Mutating an antibody Fv against Arabidopsis prefoldin subunit 5

The target is prefoldin subunit 5 (PFD5) from Arabidopsis thaliana: MASSSSRGEMEKMGIDQLKALKEQADLEVNLLQDSLNNIRTATVRLDAAAAALNDLSLRPQGKKMLVPLTASLYVPGTLDEADKVLVDIGTGYFIEKTMDDGKDYCQRKINLLKSNFDQLFEVAAKKKSVADEAGMVLQAKVKQLTAATTS

The starting Fv, numbered sequentially along each chain, is: VH: EVQLVESGGGLVRPGRSLRLSCTVSGFTFGDYAMSWVRQAPGKGLEWISFIRSKAYGGTTEYAASVKGRFTISRDDSKNIAYLQMNSLKTEDTAVYYCARDEDYGIFWEGYFDLWGQGTTVTVSS VL: DIQMTQSPSSLSASVGDRVTITCRTSQGISSALAWYQQKPGKAPKLLIFDASSLESGVPSRFSGSGSGTVFTLTISSLQPEDFAAYYCQQFNSYPLTFGQGTRLEIK

Folding the sequences together gives this model.
């Protein structure tokens, strides 16, 4: 209800109602901004993992190296079995995938995150607009009340 | 104990509305995406709706058969997922399951490692 | 939408038999496939995820294989408790879709 209020409906609200509306909208904006940042970070990490898996699949077996697949993913030693990797999914959990399955996993997750991103951005922008408008109406009502009492 | 319990099913006439609840216990509900899956009498499984965790926006997906009529939602403070079903049709008659999406940290996978017992919705004149 | 077709739609087999169920997809899904078992009047139970990975607590007689567009579920030595319906499900893209199911009956 409060998230769909117009400016006219906000101006009919009491100061306590406007404070509650603004506080709830601010909390939701903060959660949505954190989610946008998490999506951005996860997309970057998955892009890096996909690039590392592609580069790894072009290398010959038996070459000694510490293989950095991403900033968080290393395999020491030689490439004796080039078809399996451990994928860090960003929470301290690792899952084992074949190299082709790892590439496909990364691309599938990137596509899902992109599908979510534009939706989430629109939701965050609308909620931010509600919070800002509630703040302005609240500030104006407080100023009017204060001016009346000082006169 | 880890479980999902659906409720709110019943007999309803076409064109009416019904809200299903999925009560969650034994795990941190807010960390998981959730789906509703239905099964018409004597038929197979049909995925119908999905809601992401609030950490990832609480955004939703719907099957074409229910889009515009059904709304999935969640209340993480109460550990409940909901399915609001509007403009019900006789073809919506089914057992409705809520199901937990397997999650590896910040990602939902799309397959379901935990299911409720189901609640029956009958849409009939 | 990705269509999922299981074969056979039903089959009868004896205890101890090896049973194979096939799932075909209308487009490539890599390994993004799960298998479920459903007994009459019960909720589905996850058996296999990622085409071939066995869910915790599932007997080792169940196995999955395949990639791309053709997948199989195999029960290596059929037991009386395996009498159920079996469903494949793709999780490559939304909408998530299931096969029509295979009913396994024990002779």
């Amino acid at each position: 209800m409060a998230s769909s209020s117009s400016r006219g409906e906000m101006e009919k609200m009491g100061i306590d109602q406007l404070k509650a509306l603004k506080e709830q909208a601010d909390l939701e904006v903060n959660l949505l901004q954190d989610s946008l940042n998490n999506i951005r970070t996860a997309t970057v990490r998955l892009d890096a993992a996909a690039a590392a898996l592609n580069d790894l699949s072009l290398r010959p077996q038996g070459k000694k190296m510490l293989v950095p697949l991403t900033a968080s993913l290393y395999v020491p030693g030689t490439l004796d079995e080039a078809d399996k990797v451990l994928v860090d999914i960003g929470t301290g959990y690792f899952i084992e995938k074949t190299m082709d399955d790892g590439k496909d996993y990364c691309q599938r997750k990137i596509n899902l995150l992109k599908s979510n991103f534009d939706q989430l951005f629109e939701v965050a922008a609308k909620k931010k607009s509600v919070a800002d408008e509630a703040g302005m109406v609240l500030q104006a009502k407080v100023k009017q009340l204060t001016a009346a009492t000082t006169s | 104990e880890v479980q999902l319990v659906e409720s709110g099913g019943g007999l309803v006439r076409p064109g009416r509305s019904l809200r299903l609840s999925c009560t969650v216990s034994g795990f941190t509900f807010g960390d998981y995406a959730m789906s509703w899956v239905r099964q018409a009498p004597g038929k197979g499984l049909e995925w119908i709706s999905f809601i992401r965790s609030k950490a990832y926006g609480g955004t939703t997906e719907y099957a074409a058969s229910v889009k515009g009529r059904f709304t999935i939602s969640r209340d993480d403070s109460k550990n409940i997922a909901y399915l609001q079903m509007n403009s019900l049709k006789t073809e919506d008659t089914a057992v409705y399951y809520c199901a937990r999406d397997e999650d590896y940290g910040i990602f939902w996978e799309g397959y379901f490692d935990l299911w409720g017992q189901g609640t029956t919705v009958t849409v009939s004149s | 939408d990705i269509q999922m077709t299981q074969s056979p739609s039903s089959l009868s087999a004896s205890v101890g038999d090896r049973v194979t169920i096939t799932c075909r997809t209308s487009q490539g899904i890599s390994s993004a496939l799960a298998w479920y078992q459903q007994k009459p009047g019960k909720a589905p139970k996850l058996l296999i995820f990622d085409a071939s990975s066995l869910e915790s607590g599932v007997p080792s007689r169940f196995s999955g294989s395949g990639s791309g567009t053709v997948f199989t579920l195999t029960i290596s030595s059929l037991q009386p408790e395996d009498f159920a319906a079996y469903y494949c499900q793709q999780f490559n893209s939304y909408p998530l879709t299931f096969g029509q199911g295979t009913r396994l009956e024990i002779k």

Every structure and every effect on binding here is a computational judgement of a predicted interface, not a measurement.

With VH Y104F and F107Y, the Fv is predicted to bind about as strongly as the starting design, which remains the running best. VH F104 settles against target I89, T91, Y105 and K109, where the tyrosine only brushed I89 and T91. Meanwhile, VH 107 trades target A42, L46 and K109 for L112, keeping L113, so gains and losses may cancel.

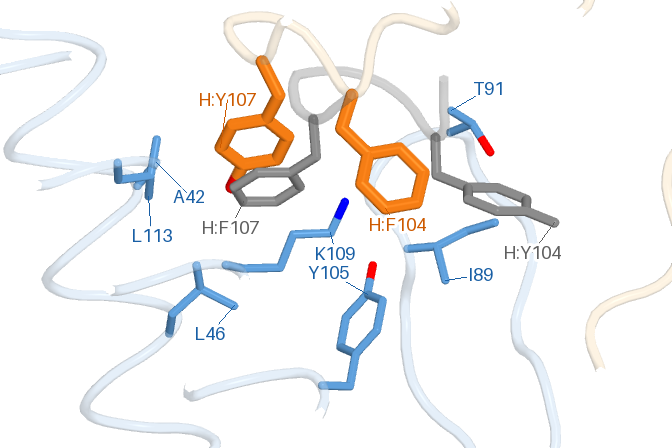
VH Y104F and F107Y near target A42, L46, I89, T91, Y105, K109 and L113, with old side chains gray, new ones orange and target residues blue. Dashes in these pictures mark polar contacts in a single prediction; the description keeps to bonds found in a majority of the models.

The VH T59Y and F107Y mutant seems, as modelled, to bind less strongly than the running best. VH T59 originally rests against target Q119, but the mutant cannot be placed reliably on the target, so no contacts explain the loss.

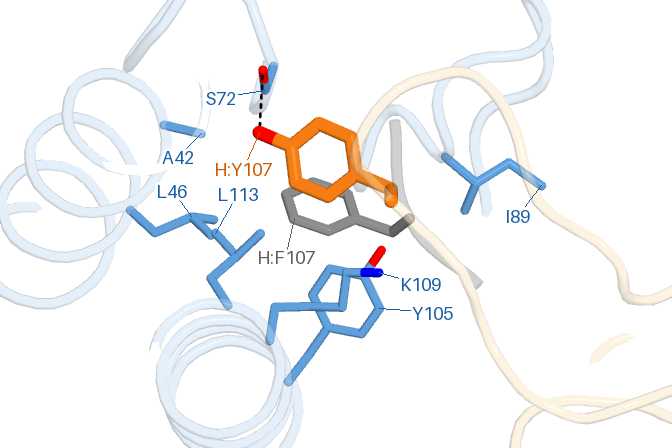
VH F107Y with target A42, L46, I89, K109 and L113.

Under VH G58E and F107Y, interaction is predicted to be favored, and this becomes the running best. VH 58 makes no lasting contact as either residue. VH Y107 gives up target A42, keeps L46, K109 and L113, and reaches I89, hydrogen-bonding to that residue's backbone while its own backbone bonds to K109. The added hydroxyl plausibly helps, though the earlier mutants carrying it brought no gain.

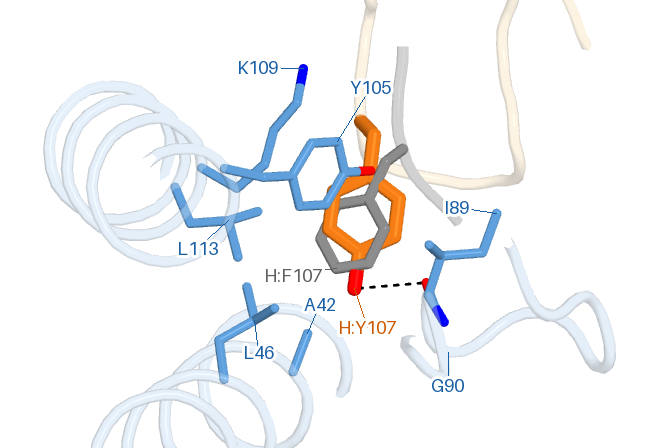
VH F107Y among target L46, I89, G90, K109 and L113.

Relative to the running best, VH A55L with E58G is computed to leave complex formation essentially unaffected. VH 55 bonds to target S35 through its backbone, which leucine does as alanine did. VH Y107 slips off target I89, and VH W108 off L112, at no evident net cost.

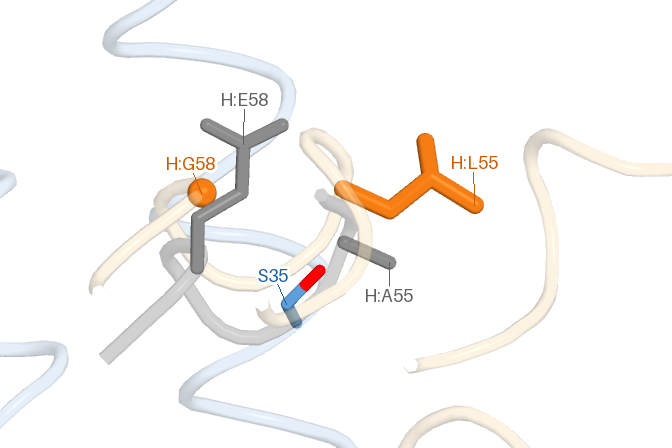
VH A55L and E58G, shown with target S35.

The predicted outcome of VH E58G, E102Y and D103T is no real change in engagement. None of these positions held the target before, and the new tyrosine only grazes target I89. Elsewhere, new VH backbone bonds to target S35 and N38 may offset reduced packing by VH Y107.

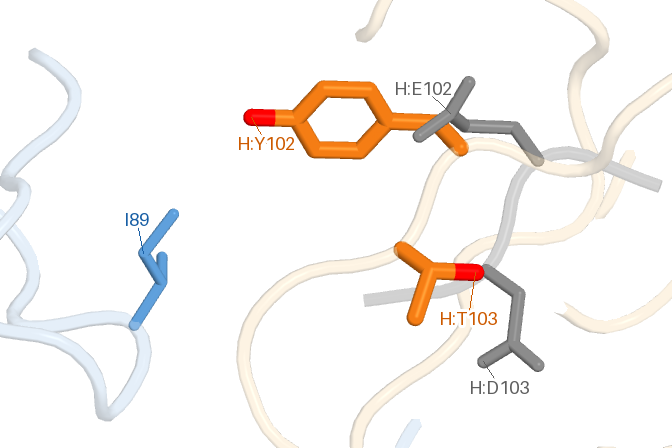
VH E102Y and D103T, shown with target I89.

Given VH E58G and E61Y, the Fv is expected to bind less strongly. Framework residue VH 61 goes from skimming target Q119 to hydrogen-bonding with it, but VH Y107 loses its packing against target L46 and I89. An added polar bond may be poor compensation for that hydrophobic contact.

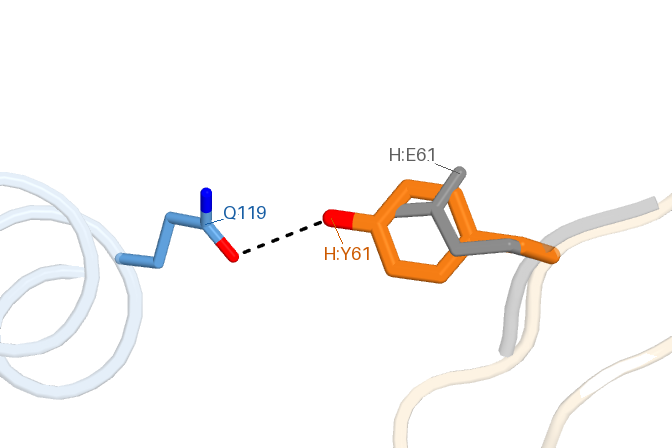
VH E61Y beside target Q119, with the old binder laid onto the new pose.

The mutant combining VH Y107L and VL N92E probably binds less strongly than the running best, by prediction. The leucine still meets target K109 and L113, but misses L46 and I89 and has no hydroxyl for the I89 backbone. VL E92 adds a salt bridge to target R108, apparently too little to compensate.

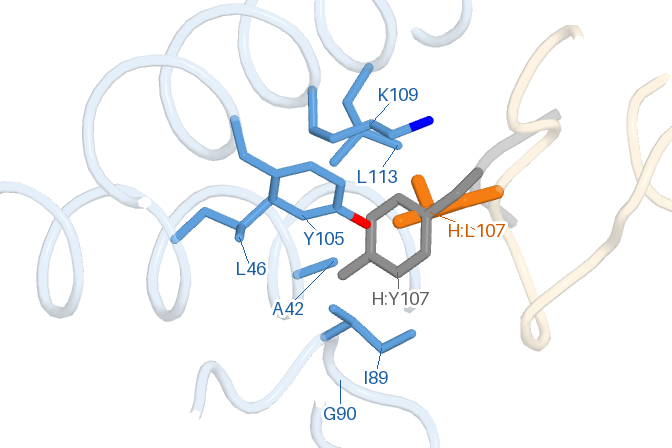
VH Y107L among target L46, I89, K109 and L113.

Under VH E58G and Y111W, the modelled interaction is slightly favored. The running best is now the starting Fv plus VH F107Y and Y111W. Neither VH 58 nor 111 touches the target steadily, so any effect is presumably indirect. VH Y56 gains a hydrogen bond to target N38, and the VH I106 backbone one to N116, while some packing is lost elsewhere.

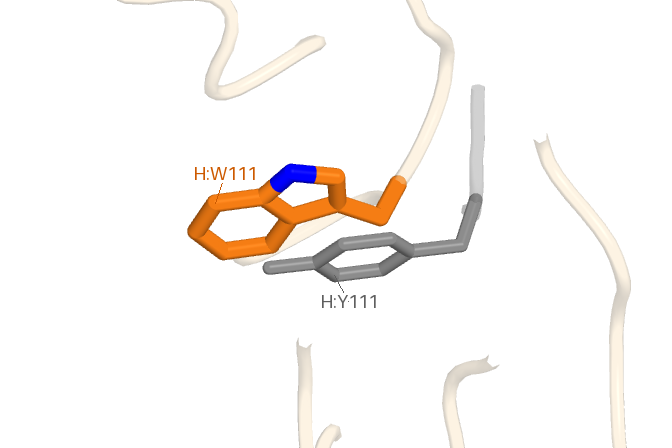
VH Y111W, with no target residue close enough to draw.

Against this running best, VH D31R with W111Y seems to leave predicted complex formation unchanged. Neither position has a stable contact before or after. The bond from VH Y56 to target N38 disappears, suggesting that it is dispensable.

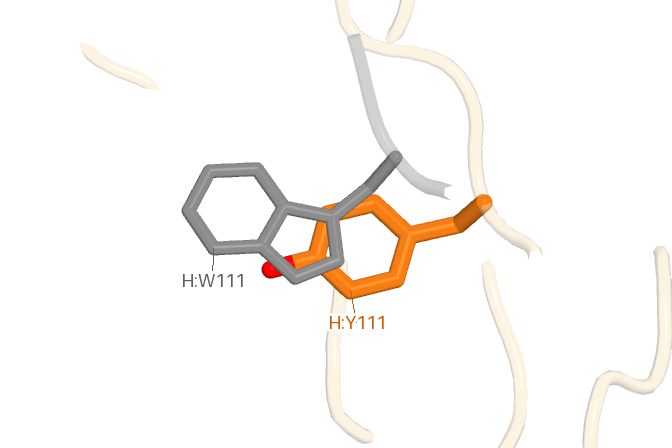
VH W111Y, with no target residue near enough to show.

The computed outcome of VH D103S, G105D and W111Y is no appreciable change in engagement. These positions made no steady contact, and now only VH D105 brushes target I89. VH K54 gains a salt bridge to target E28, while VH Y56 loses its bond to N38 and VH Y104 leaves T91.

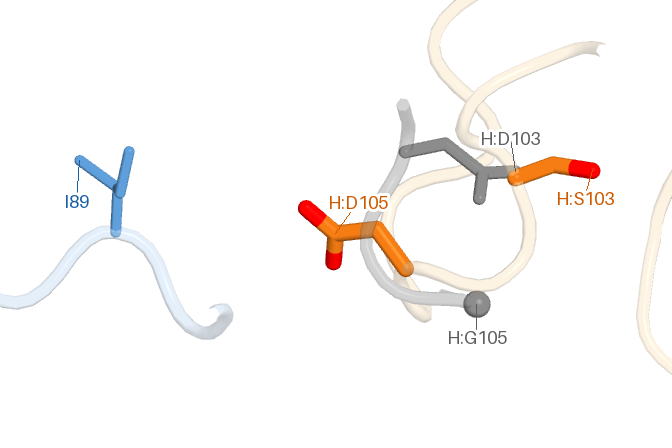
VH G105D and D103S, shown with target I89.

If the Fv takes VH A55T and W111Y, it is predicted to bind about as strongly. The pose shifts, and the backbone bond from VH 55 moves from target S35 to N38, against which the threonine also rests. The VH K54 backbone takes over target S35, so this helix seems to accept more than one arrangement.

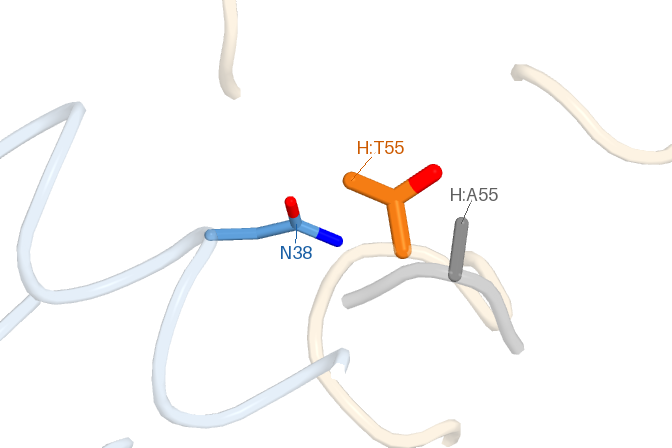
VH A55T beside target N38, with the old binder superposed on the new pose.

The VH E109D and W111Y mutant is modelled as probably binding less strongly than the running best. Aspartate keeps the salt bridges to target R108 and K109 but, being a methylene shorter, loses L112. Since other mutants tolerate VH W111Y, I suspect glutamate's reach matters, although the VH I106 backbone also loses its bond to target N116.

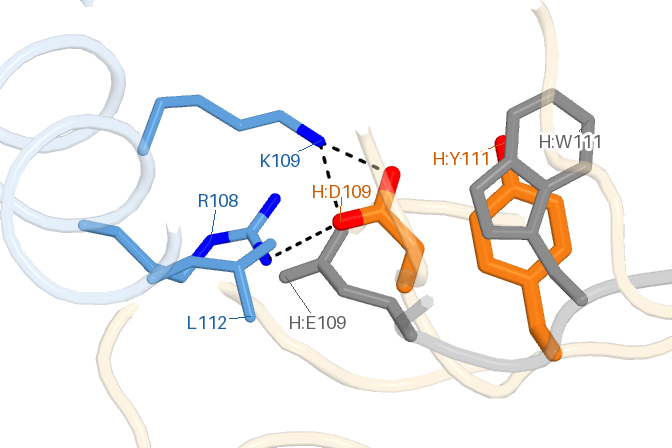
VH E109D and W111Y, shown with target R108, K109 and L112.

Under VH I106L and W111Y, interaction is predicted to be disfavored. The isoleucine lies against target I39 and L113, with its backbone bonded to N116. Leucine keeps L113 but moves to N38 and A42, giving up I39 and that bond. Branching at the beta carbon may suit this site better, though the mutation is not tested alone.

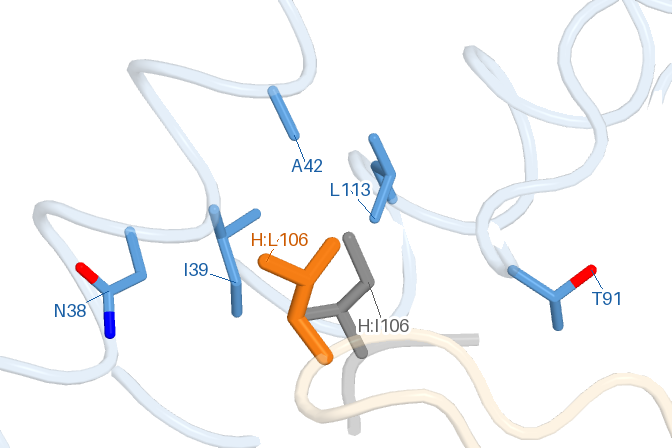
VH I106L among target N38, I39, A42, T91 and L113.

Relative to the running best, VH T59I and G105D with VL D50E are predicted to favor complex formation, and all three are carried forward. VH I59 lies against target Q119 and V123, where threonine only grazed V123. VL E50 keeps target Y105 and the R108 salt bridge but loses the bridge to K97, and VL S30 gains a hydrogen bond to target D104. VH 105 still has no stable contact. The isoleucine's larger nonpolar surface is an attractive explanation, but the contributions cannot be separated.

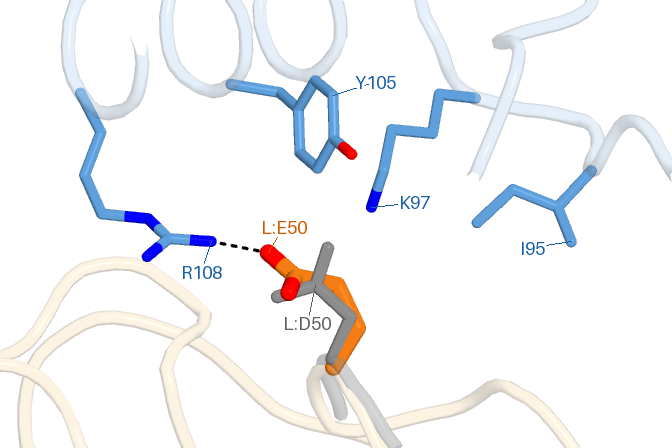
VL D50E with target I95, K97, Y105 and R108.

The expected outcome of VH Y104P and VL N92L is essentially no change in engagement, so neither is kept. VH 104 has no steady contact here as either residue. VL L92 lies against target R108, which the asparagine scarcely reached, while VH E109 loses target L112, perhaps an even exchange.

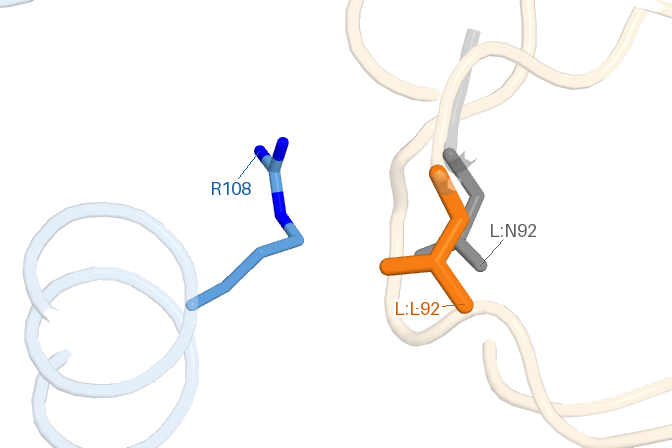
VL N92L beside target R108.

The best design overall carries VH T59I, G105D, F107Y and Y111W with VL D50E: VH: EVQLVESGGGLVRPGRSLRLSCTVSGFTFGDYAMSWVRQAPGKGLEWISFIRSKAYGGITEYAASVKGRFTISRDDSKNIAYLQMNSLKTEDTAVYYCARDEDYDIYWEGWFDLWGQGTTVTVSS VL: DIQMTQSPSSLSASVGDRVTITCRTSQGISSALAWYQQKPGKAPKLLIFEASSLESGVPSRFSGSGSGTVFTLTISSLQPEDFAAYYCQQFNSYPLTFGQGTRLEIK

It is predicted to bind far better than the starting Fv, with moderate confidence in the modelled interface.

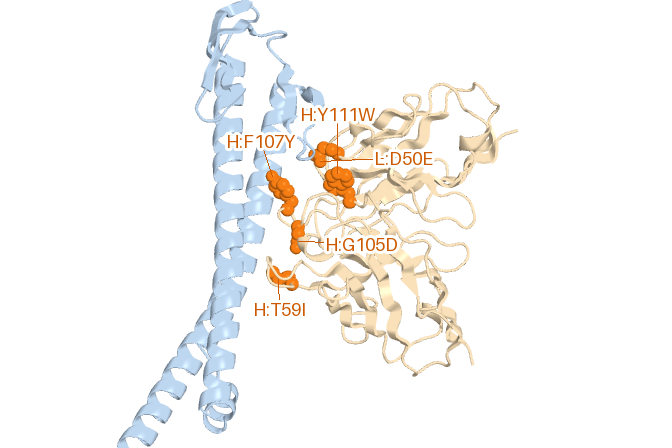
The whole final complex, with the target pale blue, the binder pale orange and side chains that differ from the start as orange spheres.

The predictions favor a binder that lays CDR-H3 against the target's helices. At VH 106 they prefer isoleucine, meeting target N38 and I39. At VH 107 they prefer tyrosine, which ends up against target K109, L112 and L113, without its earlier bond to I89. Both VH residues bond through their backbones to target N116, and the large ring of VH W108 covers N116 and Q119. The basic target pair R108 and K109 suits acidic partners: glutamate at VH 109 bridges both and reaches L112, while VL E50 pairs with R108.

In CDR-H2, the predictions favor a nonpolar side chain such as isoleucine at VH 59, facing target Q119 and V123, alongside the unmutated VH Y56 on target S35, I39 and L120. VH 55 hydrogen-bonds through its backbone and tolerates alanine, leucine or threonine. The predictions argue against tyrosine at VH 59 or 61 and leucine at VH 106, and less surely against leucine at VH 107 and aspartate at VH 109. Each of these preferences is inferred from mutants carrying more than one mutation.